# Side-chain substitutions in a minibinder against a Bacteroidia GAF domain

This site on a GAF domain-containing protein from Bacteroidia poses a mixed chemical problem: a strand edge needs hydrogen-bond partners, nonpolar patches need cover, and acidic side chains lie around both. The effects described here, like the structures, come from computation and have not been measured.

Target sequence: MSKKLEKYDRLYEQIKQYIVTTEDIWARLATMEAVLHHKMQTFFWTGVYVLVDDELLVRSYQGPVACQKLRHHTGVCWAAVSSGKTVIVPNVEEFPGHIACNSASKSEIVIPLRDREGKVFGCLDVDSDRPDAFDEEDEQGLCKILSLLYSN

Starting binder: EAIAVPVRPNRLVIRRASPASAARAEARAERNRRLFRGRARGEEPDPGPDAPPVILSPDEFWEVLDELRQ

Backbone model:
């Protein structure tokens, strides 16, 4: 197992213990964001956007002030929500129509968030100020942590 | 301008296409849209890590994604 995956496994166990006090998914998401953002050196911005009336609006996040609303067809988050798949962008300048909420962002991973029925209700969005910061191990580690969202 | 999308079972990776790939993709736009749609819906077998990415224009990419949302 790689060093990155070992770190995600340690964070998984820590988060699992922190979230036992509530089943509220918003409290859990905020906790996940804080732990991940603090421990992962490449995480420049870590946050959640949710679908509200066919728009993506920011909820909890860590890092500099971000766009409050993401316009359709202008960002990686909409690609993830629309496809229902994780989207990795090794260089955000190569994403079509990219408009940076923060000019320091260089790479991005976005994971769709699903309700108990499997329907996408938003996404976890992580930006790095380093190019090519995210790969399949980040998808694996983040998805494992997100599996705790509905755990008892 | 054109994008290269390696489509894996659980993820998309988005990069800029090379000029040569973009030129070839323009000639095969309808086939590329069908292939991307099928892979994104999980209707195609996993092509493996060495399969070439699907090359799309931004408009084609968003058209298919809008269809997937419905």
């Amino acid at each position: 197992m790689s060093k990155k995956l070992e770190k995600y496994d340690r964070l998984y166990e820590q988060i699992k213990q922190y979230i036992v006090t509530t089943e509220d998914i918003w409290a859990r998401l905020a906790t996940m964001e804080a732990v991940l953002h603090h421990k992962m050196q490449t995480f420049f911005w870590t946050g959640v956007y949710v679908l509200v009336d066919d728009e993506l609006l920011v909820r909890s996040y860590q890092g500099p002030v971000a766009c409050q609303k993401l316009r359709h067809h202008t960002g990686v988050c909409w690609a993830a929500v629309s496809s229902g798949k994780t989207v990795i962008v090794p260089n955000v300048e190569e994403f079509p129509g990219h408009i940076a909420c923060n000019s320091a962002s260089k790479s991005e991973i976005v994971i769709p968030l699903r309700d108990r029925e499997g329907k996408v209700f938003g996404c976890l969005d992580v930006d790095s100020d380093r190019p090519d910061a995210f790969d399949e191990e980040d998808e694996q580690g983040l998805c494992k942590i997100l599996s705790l969202l509905y755990s008892n | 301008e054109a994008i290269a999308v390696p489509v894996r079972p659980n993820r998309l990776v988005i990069r800029r296409a090379s000029p040569a790939s973009a030129a070839r993709a323009e000639a095969r736009a309808e086939r590329n849209r069908r292939l991307f749609r099928g892979r994104a819906r999980g209707e195609e077998p996993d092509p493996g890590p060495d399969a070439p990415p699907v090359i799309l224009s931004p408009d084609e990419f968003w058209e298919v994604l809008d269809e997937l949302r419905q």

The 70-residue binder lays its second strand along target Thr86 to Ile88 and its second helix against target Trp78, Ala79 and Ser82. Each mutant is compared with the baseline, the best design up to that point.

## Leucine 12 to asparagine, arginine 15 to methionine

With Asn12 and Met15 in the binder, predicted affinity falls sharply. In the baseline, Leu12 rests on target Lys85 and Val87 and pairs its backbone with Thr86 and Ile88, while binder Arg15 touches target Pro90. The mutant cannot be placed reliably. Polar asparagine may suit this nonpolar position poorly, although the two effects cannot be separated.

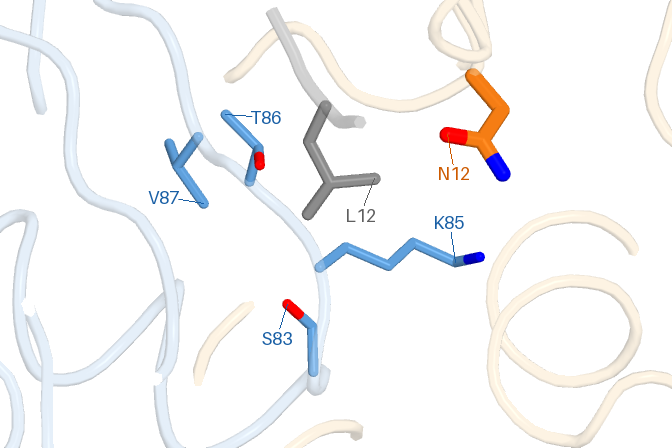
Leucine 12 to asparagine, overlaid on the baseline pose near target Lys85 and Val87, with the old side chain gray, the new one orange and target residues blue. Dashes in these pictures mark polar contacts in a single prediction; the discussion ignores those that don't recur across predictions.

## Arginine 8 to alanine, isoleucine 14 to leucine

These substitutions likely make a looser binder. Ala8 gives up a marginal contact with target Lys85. Leu14 keeps the backbone pairing and the contacts with target Val87 and Phe95, and adds Val89. However, binder Arg16 loses its salt bridge and backbone hydrogen bond to target Glu94, possibly because altered branching shifts the strand.

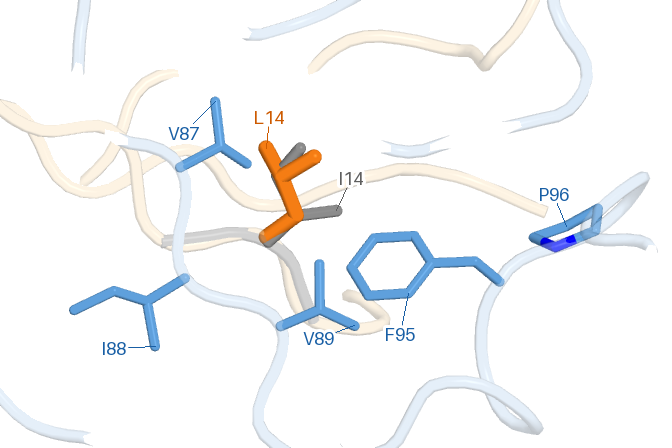
Isoleucine 14 to leucine, with target Val87, Val89 and Phe95.

## Arginine 8 to glutamate, leucine 65 to threonine

Predicted binding suffers with this pair, and no dependable bound structure emerges. Binder Arg8 only grazes target Lys85, whereas Leu65 covers target Ala79, Ser82 and Ser83. Shorter, more polar threonine may leave that patch exposed, though the charge reversal could also contribute.

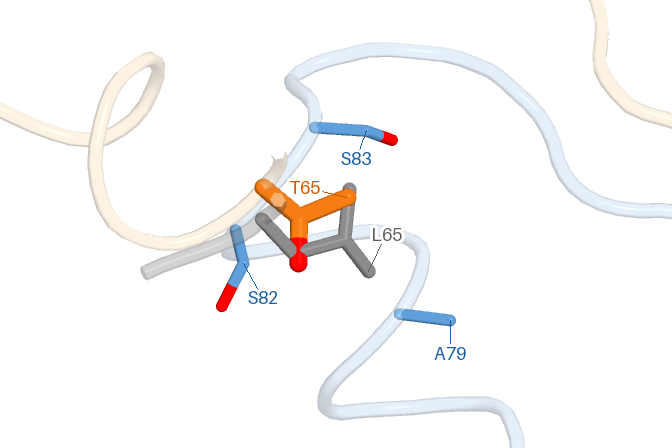
Leucine 65 to threonine, with target Ala79, Ser82 and Ser83.

## Alanine 40 to valine, aspartate 50 to glycine

When Val40 and Gly50 enter the binder, predicted affinity rises. Ala40, in the first helix, scarcely reaches target Lys85; valine lies against both Ser83 and Lys85, and its backbone hydrogen-bonds to the lysine. Binder Trp62 also gains a hydrogen bond to the backbone of target His73. Loop position 50 makes no lasting contact either way, so better filling by valine is a plausible but unisolated cause. This mutant becomes the baseline.

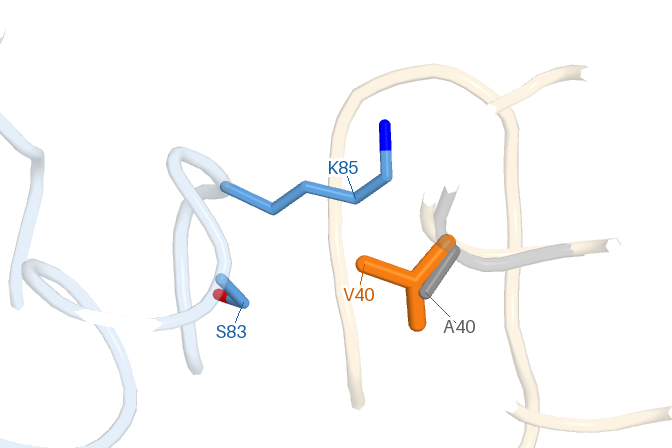
Alanine 40 to valine, with target Ser83 and Lys85.

## Asparagine 10 to phenylalanine, aspartate 66 to arginine

This mutant is expected to bind far more loosely, and its position on the target is uncertain. In the baseline, Asn10 bonds backbone to backbone with target Thr86, and binder Asp66 hydrogen-bonds to target His73. Phenylalanine may disfavor the loop shape that leads into the strand, and arginine cannot accept a hydrogen bond as aspartate does.

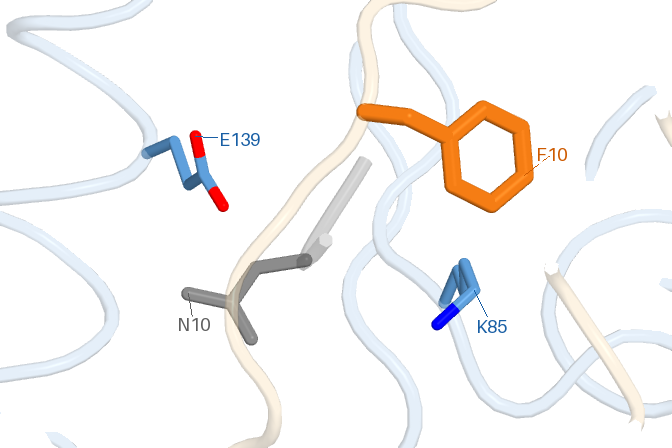
Asparagine 10 to phenylalanine, overlaid on the baseline pose near target Lys85 and Glu139.

## Arginine 11 to threonine, arginine 16 to lysine

Here, modelled binding weakens. Thr11 touches target Thr86 and Ile88 but loses arginine's contact with Glu136 and salt bridge with Glu139. Lys16 stays against target Glu94, without the salt bridge or the hydrogen bond to the Glu93 backbone. A new salt bridge from binder Arg8 to target Glu136 apparently fails to compensate.

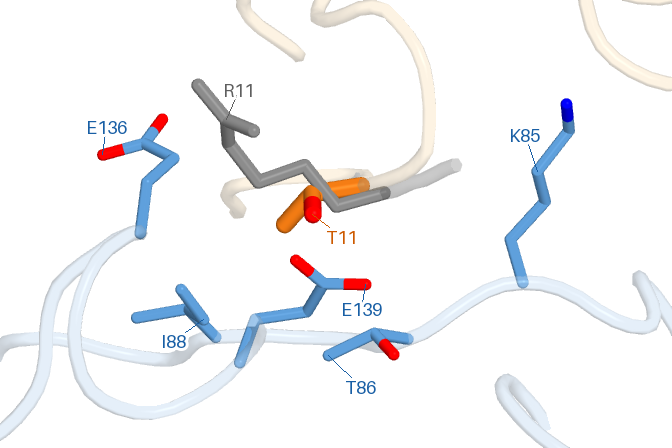
Arginine 11 to threonine, with target Thr86, Ile88, Glu136 and Glu139.

## Arginine 16 to lysine, arginine 39 to methionine

With Lys16 and Met39 installed, computed affinity drops steeply. Lys16 again loses the side-chain bonds to target Glu93 and Glu94, suggesting that charge alone cannot replace arginine's forked hydrogen-bond donor. Binder position 39 only brushes target Lys85 in either form. Binder Asn10 also loses its backbone bond to target Thr86, and binder Leu65 its contact with target Ser82.

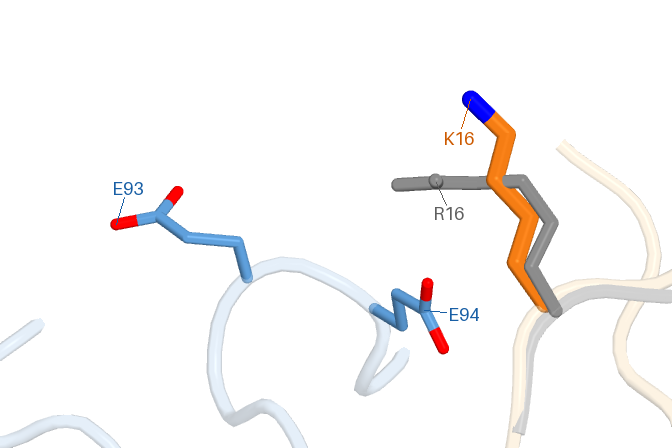
Arginine 16 to lysine, with target Glu93 and Glu94.

## Isoleucine 14 to lysine, phenylalanine 61 to isoleucine

The pair likely produces a much looser binder, with no credible docked arrangement. Baseline Ile14 sits against target Val87 and Phe95, and binder Phe61 against target Ala79. Lysine brings charge into nonpolar surroundings, which is probably costly, while isoleucine may fill less space than the ring it replaces.

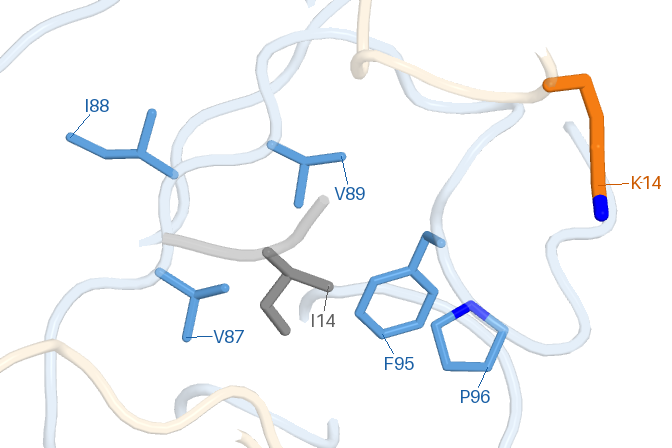
Isoleucine 14 to lysine, overlaid on the baseline pose near target Val87 and Phe95.

## Isoleucine 3 to tryptophan, arginine 15 to glutamine

For this combination, predicted binding suffers greatly. Trp3 adds target Phe95 to isoleucine's contact with Pro96, but Gln15 nearly loses touch with target Pro90. Binder Arg16 loses its backbone bond to target Glu94, and binder Val40 and Asp66 no longer rest against target Lys85 and His73, respectively. These scattered losses suggest a shift of the whole binder.

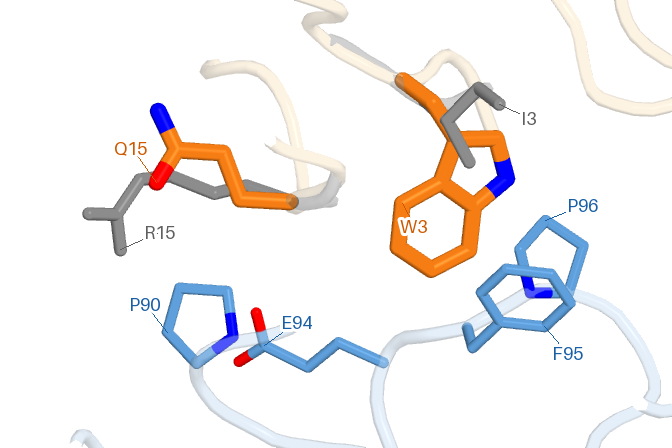
Isoleucine 3 to tryptophan and arginine 15 to glutamine, with target Pro90, Phe95 and Pro96.

## Arginine 16 to tyrosine, tryptophan 62 to phenylalanine

Putting Tyr16 and Phe62 into the binder lowers predicted affinity substantially. Tyr16 remains beside target Glu94 but loses the salt bridge and the bond to Glu93. Trp62 contacts target His73, Trp78, Ala79 and Phe95; Phe62 keeps only Phe95 of these and meets Thr74 and Pro96 instead. Lacking the indole nitrogen, it also cannot bond to the target His73 backbone. Either loss could be responsible.

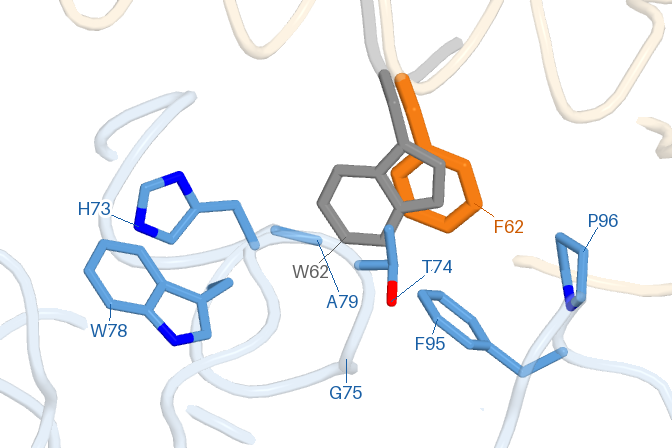
Tryptophan 62 to phenylalanine, with target His73, Trp78, Ala79 and Phe95.

## Arginine 11 to lysine, proline 58 to tryptophan

These changes probably loosen binding. Lys11 preserves arginine's contacts, including the salt bridge with target Glu139, and binder Trp58 adds target Phe95 to proline's contact with Pro96. The contacts therefore do not explain the decline.

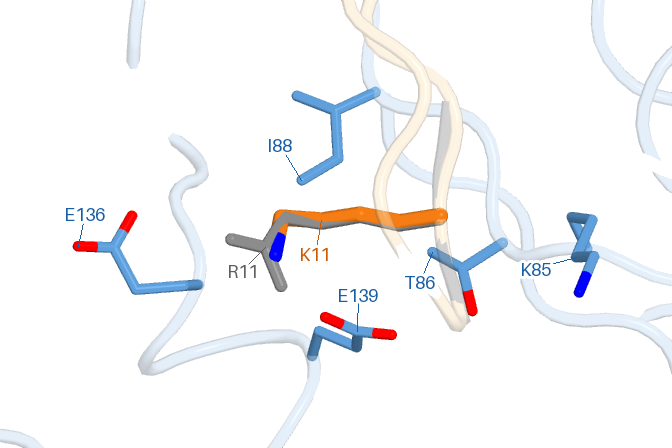
Arginine 11 to lysine, with target Thr86, Glu136 and Glu139.

## Valine 13 to leucine, isoleucine 14 to phenylalanine

With both strand residues enlarged, modelled binding deteriorates markedly. Leu13 adds target Ile88 to its contact with Pro90. Phe14 retains isoleucine's contacts and also reaches target Val89 and Pro96. The added contacts do not account for the result, but both replaced residues are beta-branched, a shape that favors strands and may fit more snugly here.

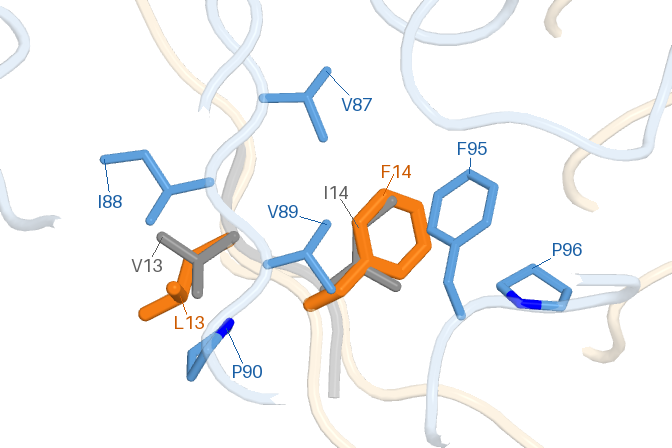
Valine 13 to leucine and isoleucine 14 to phenylalanine, with target Val87, Ile88, Pro90 and Phe95.

## Arginine 11 to asparagine, arginine 16 to asparagine

When both arginines become asparagine, expected affinity falls sharply, and the binding mode is unresolved. In the baseline, they form salt bridges with target Glu139 and Glu94 at opposite ends of the paired strand. Short, neutral asparagine can form neither, which may leave the strand poorly anchored.

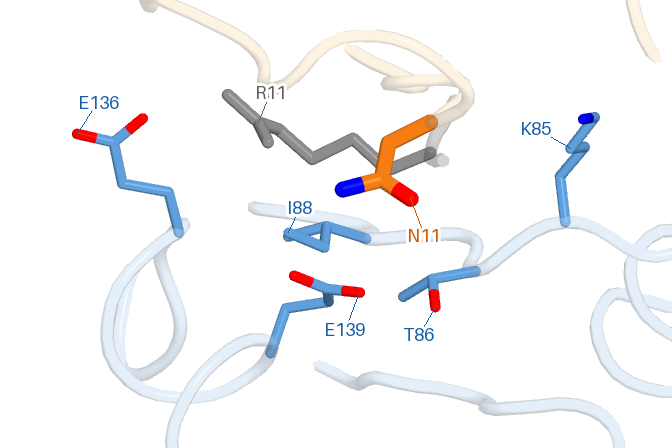
Arginine 11 to asparagine, with target Thr86, Glu136 and Glu139.

## Glutamate 60 to alanine, leucine 68 to valine

This pair likely makes a tighter binder. Both positions lie in the binder's second helix: 60 has no persistent target contact, and 68 skims target Ser82 before and after. The contacts offer no explanation, though removing a negative charge might help near an acidic target. Both substitutions join the baseline.

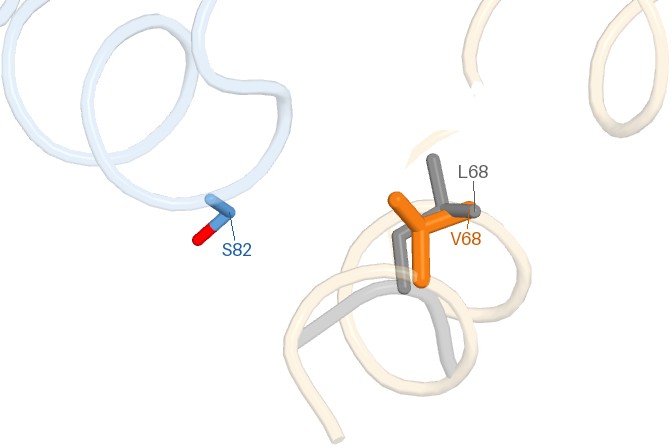
Leucine 68 to valine, with target Ser82.

## Proline 6 to glutamine, aspartate 59 to glutamate

Predicted binding improves greatly with these substitutions. Neither binder position holds a contact with the target, before or after, so any explanation is indirect. Glutamine is generally more compatible than proline with the first strand's geometry, and glutamate favors a helix more than aspartate does, so the binder's own fold may benefit. Both are carried forward.

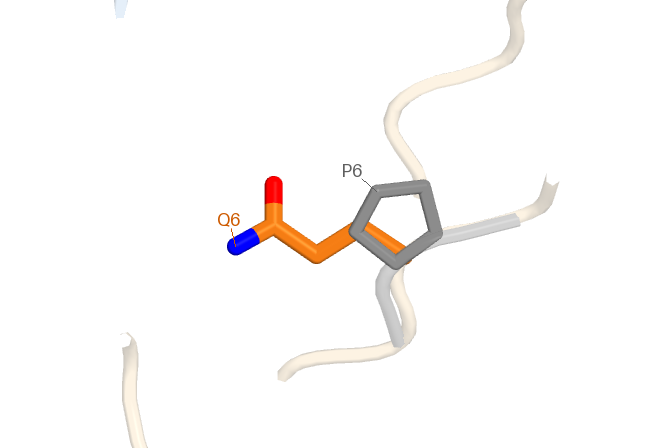
Proline 6 to glutamine, with no target residue close enough to be drawn.

## Leucine 12 to tyrosine, leucine 65 to alanine

With Tyr12 and Ala65 in place, predicted affinity falls far below the baseline, and no reliable complex is obtained. Tyrosine may crowd target Lys85 and Val87, where leucine fits, while alanine is probably too small to cover target Ala79, Ser82 and Ser83. The earlier asparagine and threonine mutants are also consistent with a preference for leucine at both positions.

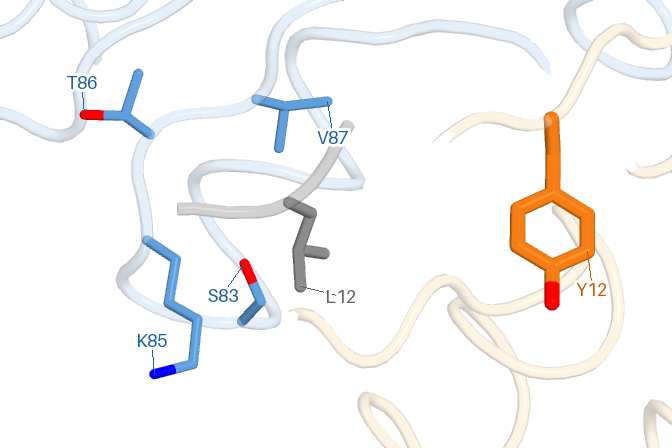
Leucine 12 to tyrosine, overlaid on the baseline pose near target Lys85 and Val87.

## The resulting design

The best design carries six substitutions: proline 6 to glutamine, alanine 40 to valine, aspartate 50 to glycine, aspartate 59 to glutamate, glutamate 60 to alanine and leucine 68 to valine. It is predicted to bind far better than the starting binder, with a confidently modelled interface.

Final binder: EAIAVQVRPNRLVIRRASPASAARAEARAERNRRLFRGRVRGEEPDPGPGAPPVILSPEAFWEVLDEVRQ

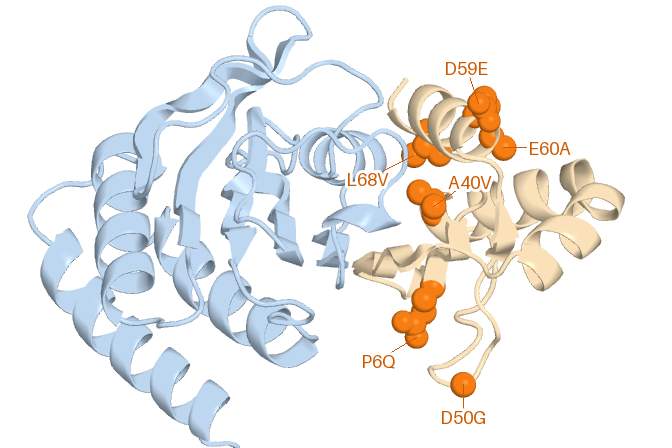
The final complex, with the target pale blue, the binder pale orange and side chains that differ from the start as orange spheres.

## What the target asks of a binder

Because every mutant carries two substitutions, preferences at single positions remain inferences. The predictions favor a binder strand whose backbone pairs with target Thr86 and Ile88 through Asn10, Leu12 and Ile14, with medium-sized aliphatic side chains at positions 12 to 14. They favor a long cation at binder position 11 for target Glu139, and arginines at 15 and 16 for target Pro90, Glu93 and Glu94. In the final model, Arg16 keeps its hydrogen bonds but not its salt bridge.

On the binder's helices, the predictions favor Trp62 between target His73, Trp78 and Phe95, Phe61 and Leu65 over target Ala79, and Val40 against target Ser83 and Lys85. Binder Asp66 hydrogen-bonds to target His73, and binder Arg69, never varied, forms a salt bridge with target Asp54.

The predictions argue against polar or aromatic residues at binder positions 12 and 14, smaller residues at 62 and 65, and bulk added merely to touch target Phe95 and Pro96. They favor preserving the central contacts while adjusting the interface rim and positions that do not touch the target.